# A minibinder against a glutaredoxin domain from Desulfarculaceae

The target is a glutaredoxin domain-containing protein from Desulfarculaceae, and the sequence used may represent just one domain of it. The binder is a helical protein of 72 residues.

Target sequence: MARDKAVTIFKTPGCGHCRAAKEFFAARGFRIEEVDVTASMSAKRRMARLAPGARVVPVIAYDDEVEVGWRPDYWRKRLGGK

Starting binder: SHYEDLFANNPEAFLSTANLAIRHTKSASLRERLIRIREAFEALGEGEDEEAKERLYKAMGEAWDEVEAEEA

Backbone model:
Amino acid sequence: MARDKAVTIFKTPGCGHCRAAKEFFAARGFRIEEVDVTASMSAKRRMARLAPGARVVPVIAYDDEVEVGWRPDYWRKRLGGK
Amino acid sequence: SHYEDLFANNPEAFLSTANLAIRHTKSASLRERLIRIREAFEALGEGEDEEAKERLYKAMGEAWDEVEAEEA
């Protein structure tokens, strides 16, 4: 339970970096929740609460941290390598 | 402004954002503003004035944030 591989990716339609993030986490066995922030105001507000002031996607929530933007080198190191 | 990163080369994200904001806002003046932004974007077409597109990306993002704030 404490080691459950789950990640939430806030995205927009057609976002190339969001697709790259999804593929990165999927390759590592994560359960992925994708949240399209243009699909409902509740989705937009959820992202705004987790990452106040964020104006880019993806916003990636994993465990109790949130990273704004796509930074593959950060995640590679954070998750213990490739 | 960083709104260019959300909408550049992504007309689907722009239009989805506009339509969501138009549907959701309770402000008639903000709805009218959003409709004008969407119309201006549609009129520019592909490969048109990039400076005008960038102004529309900024205007859309700001209006979208205003709609979000209505219920905060």

The site on the target comprises three loop segments, Thr12 to Cys15, Val37 to Ser40 and Ala54 to Val57, together with a helix bearing Met41, Lys44 and Arg45. All structures and binding effects described here are computed, and none is measured.

At the outset, the binder's N-terminal loop lies against target Arg55 to Val57 and reaches Pro13 and Gly14. Its first helix runs past Thr12, Thr38 and Met41, while its third helix faces Met41 and Lys44. Each step mutates the working design, the best binder so far, and is compared with it. Mutations are always in the binder.

1. With Tyr3Leu, Glu12Gln and Ala13Val, the binder is predicted to bind far worse and is set aside. In the starting design, Tyr3 hydrogen-bonds to target Arg55 from the N-terminal loop, while Glu12 and Ala13 in the first helix rest on target Pro13 and Thr12. The variant has no reliable bound structure. A branched valine might crowd Thr12, but the three mutations cannot be judged separately.

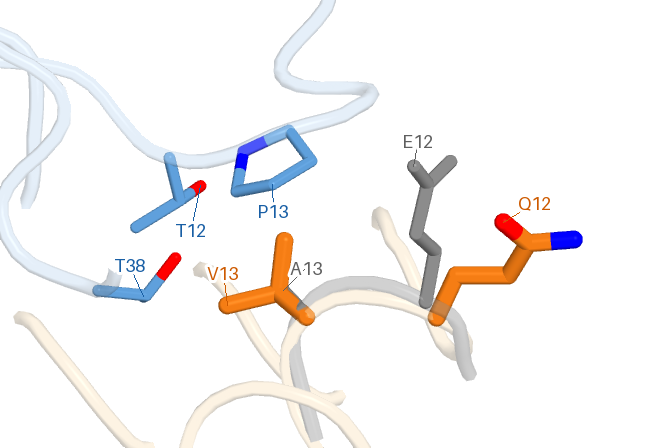
Ala13Val and Glu12Gln overlaid on the earlier pose near target Thr12, Pro13 and Thr38, with old side chains gray, new ones orange and target residues blue. In every panel, a dashed line is a polar contact in that particular model; the description keeps to bonds found in a majority of the models.

2. Leu20Gln is expected to enhance affinity greatly, and gives the new working design. Leucine at this first-helix position packs against target Thr38, Ser40 and Met41. Glutamine keeps those contacts and adds hydrogen bonds to the backbone of Val37 and Ser40, while binder Ser16 gains one to Thr38. The amide probably satisfies exposed backbone groups that leucine can only cover.

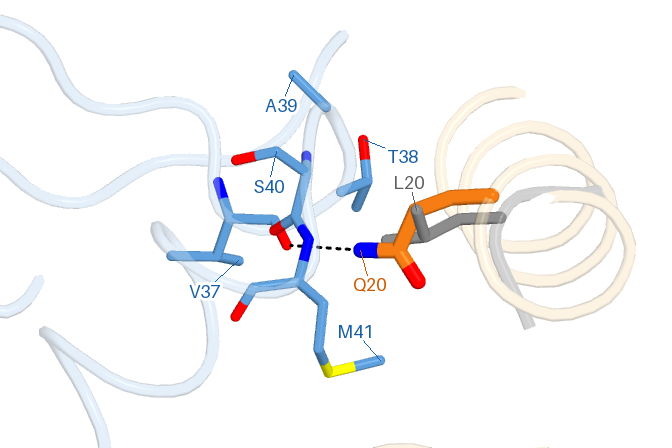
Leu20Gln beside target Val37 to Met41.

3. The combination of Asn10Asp, Val67Ile and Glu68Met scores far below the working design and is dropped. Binder Asn10 hydrogen-bonds to the backbone of target Pro13. In the third helix, Val67 touches target Met41 and Glu68 forms a salt bridge with Lys44. The model cannot place the variant with confidence. Aspartate lacks the amide donor and methionine lacks the charge, so either loss may matter, as may the bulkier isoleucine.

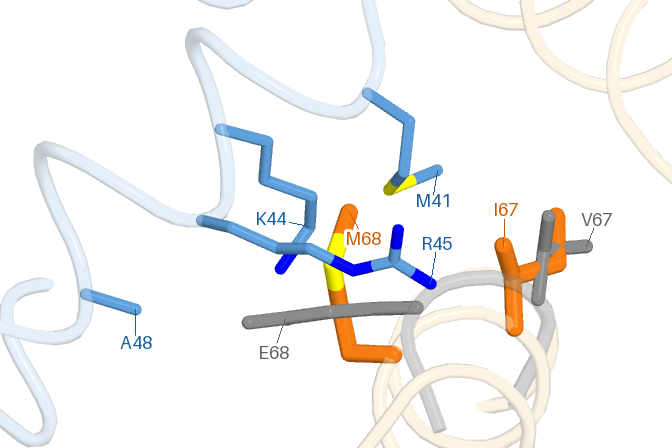
Glu68Met and Val67Ile overlaid on the earlier pose near target Met41, Lys44, Arg45 and Ala48.

4. Trp64Ala makes the design much less likely to bind, by the model, and is not kept. From the third helix, the tryptophan packs against target Val37 and Lys44. With alanine, no convincing complex emerges. A methyl group cannot fill the space of an indole ring, which suggests that this broad nonpolar surface anchors the binder.

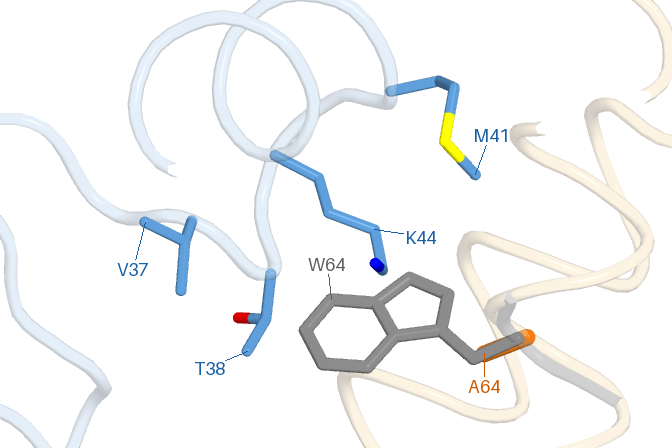
Trp64Ala overlaid on the earlier pose among target Val37, Thr38, Met41 and Lys44.

5. A variant carrying Asn10Arg, Glu12Arg and Glu70Leu is expected to be a much weaker binder and is discarded. Binder Asn10 and Glu12 both engage target Pro13, whereas Glu70, in the C-terminal tail, only grazes Arg45. The variant's placement is uncertain. Together the mutations make the binder more positive, plausibly a poor match for a site rich in basic residues, though none is tested alone.

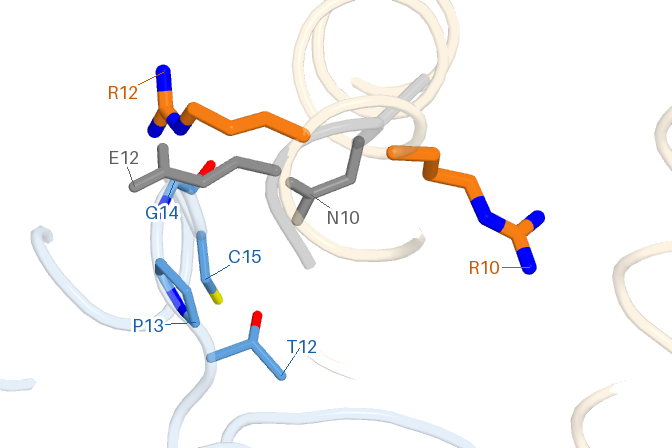
Asn10Arg and Glu12Arg overlaid on the earlier pose beside target Thr12 to Cys15.

6. His24Glu is predicted to bind better and joins the working design. Histidine, one helical turn beyond binder Gln20, simply packs against target Met41. Glutamate also contacts Ser40 and hydrogen-bonds to the Met41 backbone. Met41 lies at the start of a helix, where free backbone NH groups commonly welcome a carboxylate, and this may account for the gain.

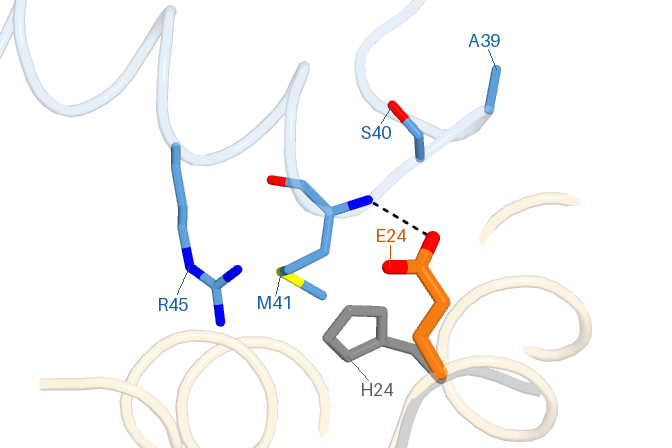
His24Glu near target Ala39, Ser40, Met41 and Arg45.

7. Leu6Trp, Ser16Gln and Trp64Met together are expected to reduce affinity sharply, so the working design stands. Binder Leu6 sits against target Arg55, Val56 and Val57, Ser16 hydrogen-bonds to Thr38, and Trp64 covers Val37, Thr38 and Lys44. No dependable binding mode is found for the variant. Losing the indole at 64 is a suspect after step 4, but the larger residues at 6 and 16 could also crowd the interface.

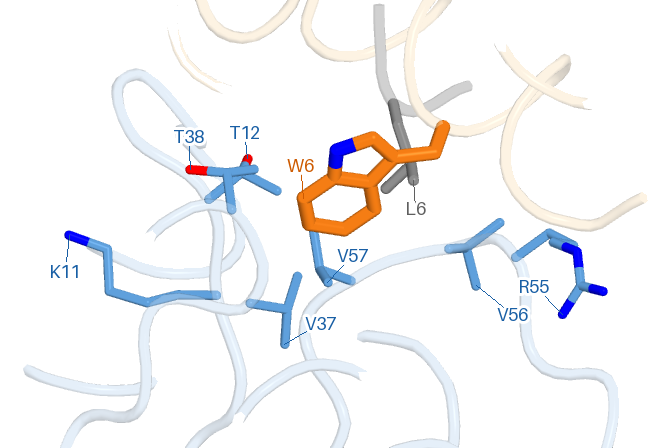
Leu6Trp overlaid on the earlier pose near target Thr12, Val37 and Arg55 to Val57.

8. Leu6Arg on its own scores far below the working design and is rejected. The leucine packs against target Arg55 to Val57, while the arginine variant fails to settle into a credible complex. A positive charge beside two valines and another arginine is probably both hard to solvate and repelled.

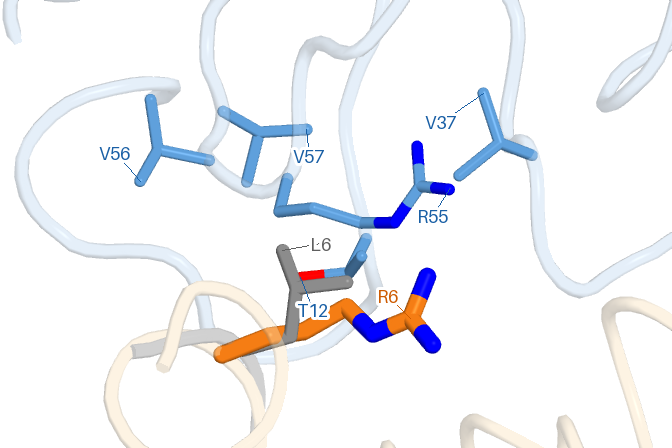
Leu6Arg overlaid on the earlier pose near target Thr12, Val37 and Arg55 to Val57.

9. With Glu24Phe, the binder is predicted to bind far worse, and glutamate stays. The phenyl ring packs against target Met41 and Arg45 but gives up the Ser40 contact and the hydrogen bond to the Met41 backbone. Other hydrogen bonds also disappear: binder Tyr3 to target Lys44, Ser16 to Thr38, and Arg23 to the Ala39 backbone. Nonpolar packing seems a poor substitute for this polar network.

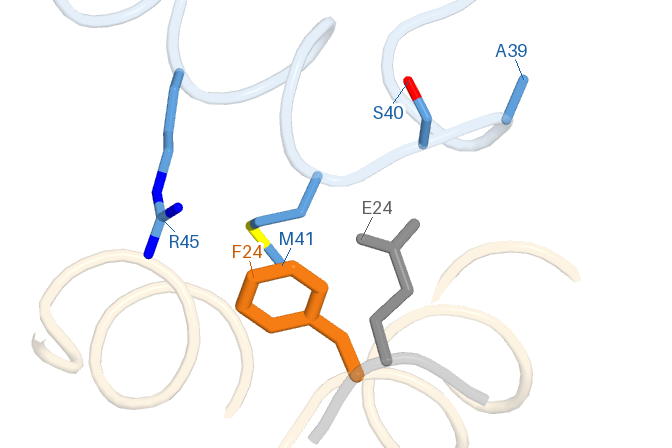
Glu24Phe near target Ala39, Ser40, Met41 and Arg45.

10. Tyr3Lys, Leu6Met and Glu42Leu yield what is expected to be a stronger binder, and all three are carried forward. Binder Met6 retains leucine's contacts with target Arg55 and Val57, exchanges Val56 for Thr12, and forms a main-chain hydrogen bond with Arg55. Lys3 has no lasting contact, whereas tyrosine engaged Lys44 and Arg55. Position 42, in the second helix, makes no stable contact with either side chain. Elsewhere, binder Ala13 meets Thr12, Ser16 trades its Thr38 hydrogen bond for packing, and Trp64 leaves Thr38. Flexible methionine may seat the loop better, but its contribution is not isolated.

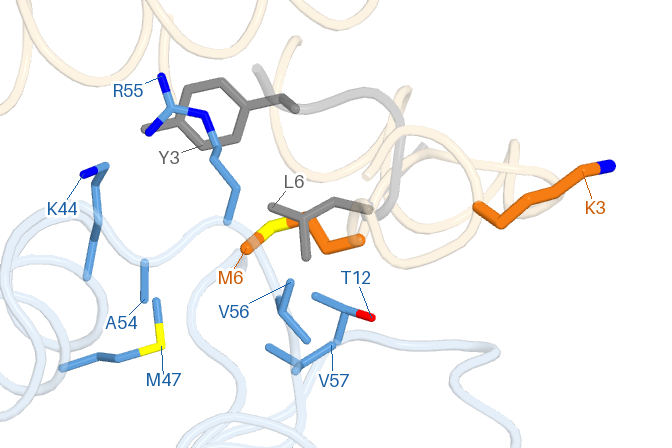
Leu6Met and Tyr3Lys near target Thr12, Lys44, Met47 and Ala54 to Val57.

11. Asp65Tyr is less likely to bind, by the model, and is not adopted. The aspartate, in the third helix, forms salt bridges with target Lys44 and Arg55. Tyrosine finds no stable partner, and binder Glu68 loses its packing against Lys44 and Arg45. A negative charge appears well suited to this position between basic side chains.

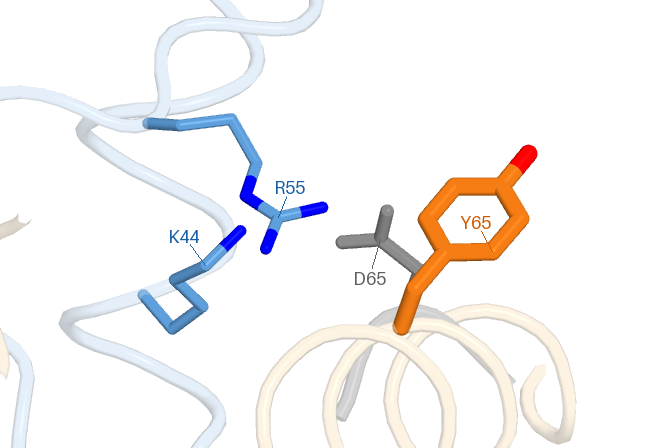
Asp65Tyr with target Lys44 and Arg55.

12. The set Asn10Ser, Glu24His and Gly61Met scores below the working design and is left behind. Binder Ser10 keeps the hydrogen bond to the target Pro13 backbone but loses asparagine's hold on Gly14. His24 gives up the Ser40 contact and the Met41 backbone bond. In the third helix, Met61 packs against Arg55 in place of glycine's backbone hydrogen bond. Binder Met6 and Trp64 gain contacts, apparently without compensating. Step 6 makes histidine a likely contributor, though perhaps not the only one.

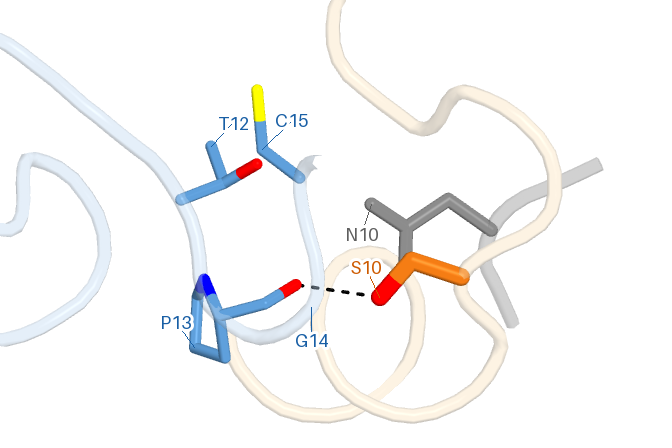
Asn10Ser beside target Thr12 to Cys15.

13. Glu4Pro is predicted to bind about equally well, and the working design is unchanged. Both residues merely brush target Arg55 and Val56 from the N-terminal loop. Binder Lys3 picks up contact with Val56 and a hydrogen bond to the backbone of target Val68, with no evident net benefit. This peripheral position seems to tolerate a stiffer backbone.

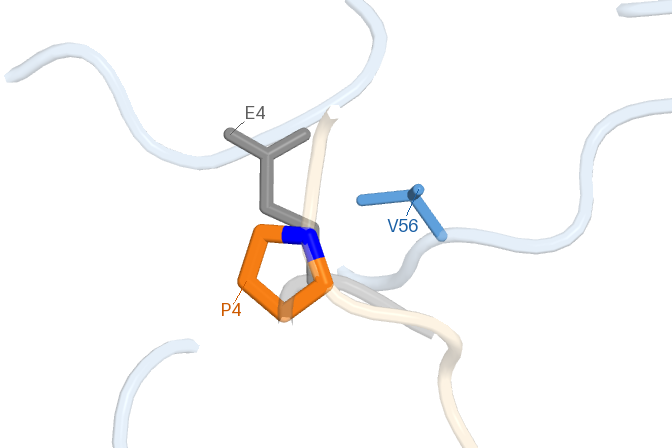
Glu4Pro near target Val56.

14. Gln20Leu is expected to reduce affinity, so glutamine remains. Leucine packs along target Thr38 to Met41 but cannot make glutamine's hydrogen bonds to the backbone of Val37, Thr38 and Ser40. Binder Glu24 and Glu70 also lose their hydrogen bonds to Met41 and Arg45, despite new packing by His2 and Trp64. This reversal of step 2 supports the inference that the amide matters and helps position its neighbors.

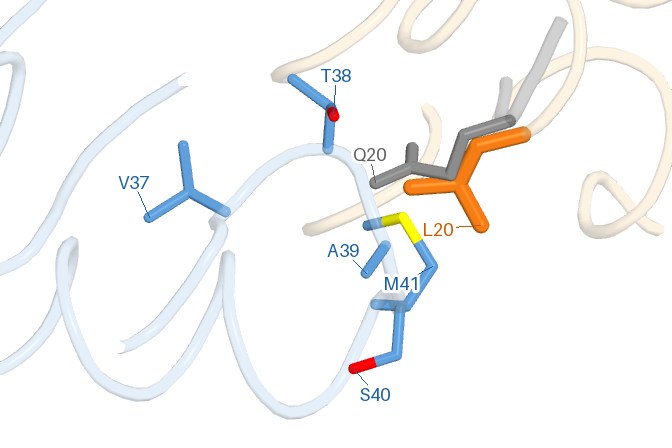
Gln20Leu beside target Val37 to Met41.

15. With Asp5Phe, Met6Leu and Glu24His, the design is expected to be a far weaker binder and is not retained. Binder Asp5 only skims target Arg55, whereas Met6 and Glu24 hydrogen-bond to the backbone at Arg55 and Met41. The model offers no trustworthy complex for the variant. Leu6 and His24 both allowed a modelled complex in earlier designs, so the new phenylalanine or the combination may be responsible.

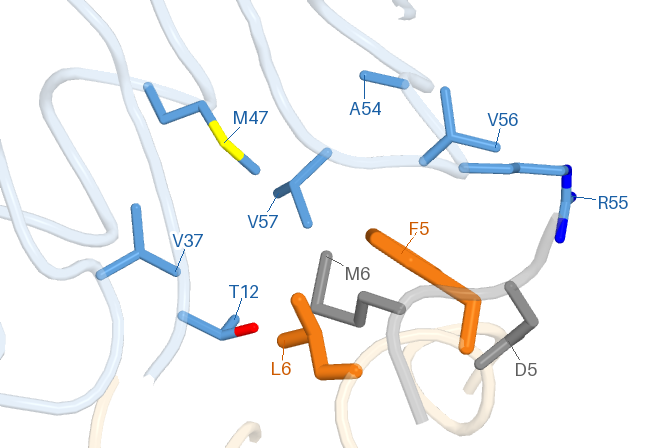
Met6Leu and Asp5Phe overlaid on the earlier pose near target Thr12, Val37, Met47 and Ala54 to Val57.

16. Glu70Ser is predicted to bind worse and is passed over. In the binder's tail, Glu70 makes a backbone hydrogen bond to target Arg45, while serine has no persistent contact. Binder Ser16 also loses its packing on Thr38, although Ser1 and His2 gain contacts with target Arg71, His17 and Trp70. Serine has the same backbone groups, so the effect is probably indirect, perhaps through a charge that holds the tail near Arg45.

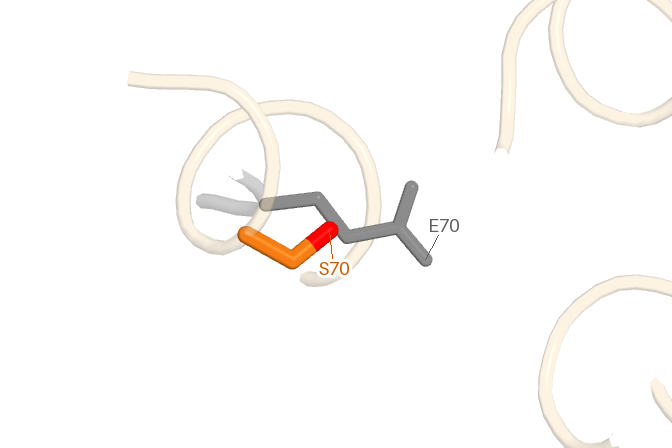
Glu70Ser, with no target residue close enough to be drawn.

17. Glu70Tyr scores below the working design, which keeps its glutamate. As with serine, the Arg45 hydrogen bond and the Ser16 packing vanish, and the same contacts appear at the binder's N-terminus. Similar results from a small and a large neutral residue point to charge more than size, although the contacts do not establish this.

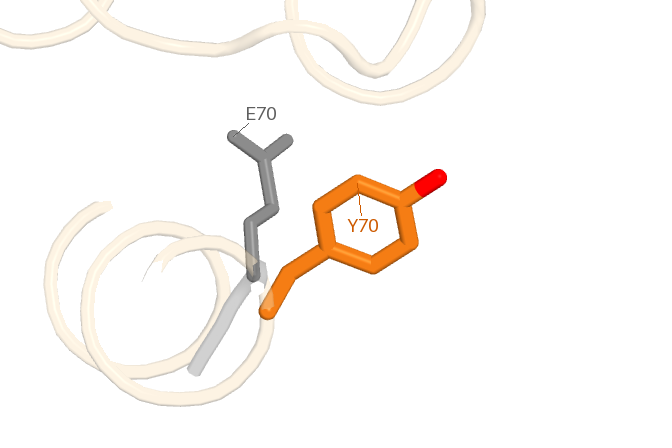
Glu70Tyr, with no target residue close enough to be drawn.

The best design overall is the one from step 10, carrying Tyr3Lys, Leu6Met, Leu20Gln, His24Glu and Glu42Leu. It is predicted to bind far better than the starting binder, and its interface is modelled with confidence.

Final binder: SHKEDMFANNPEAFLSTANQAIRETKSASLRERLIRIREAFLALGEGEDEEAKERLYKAMGEAWDEVEAEEA

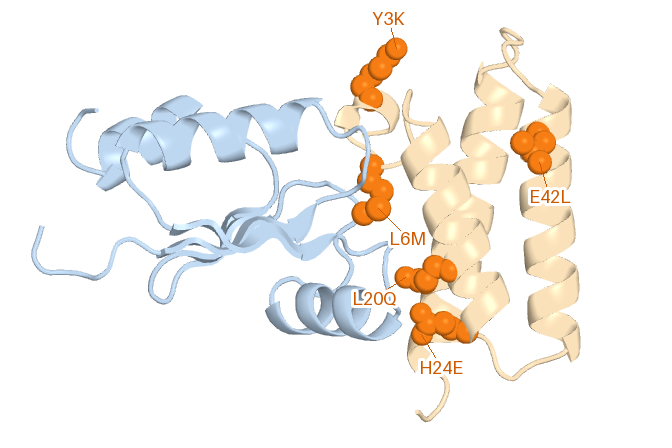
The whole final complex, with the target pale blue, the binder pale orange and side chains that differ from the start as orange spheres.

Against this target, the predictions favor polar side chains that reach exposed backbone. The clearest are binder Gln20, against target Val37, Thr38 and Ser40, and Glu24, against Met41. Asn10 plays a similar part at Pro13 and Gly14, though it is never varied alone. Nonpolar packing is favored from a large aromatic residue at 64, over target Val37 and Lys44, and from an aliphatic one at 6, beside Arg55 and Val57, where the best design has methionine.

The predictions also favor acidic residues toward target Lys44, Arg45 and Arg55. Single mutations support binder Asp65 and Glu70, while the case for Glu68 rests mainly on its salt bridge. Position 4 appears tolerant. The changes to avoid are leucine at 20, an aromatic ring at 24, arginine at 6, a small side chain at 64, and loss of the negative charge at 65 or 70.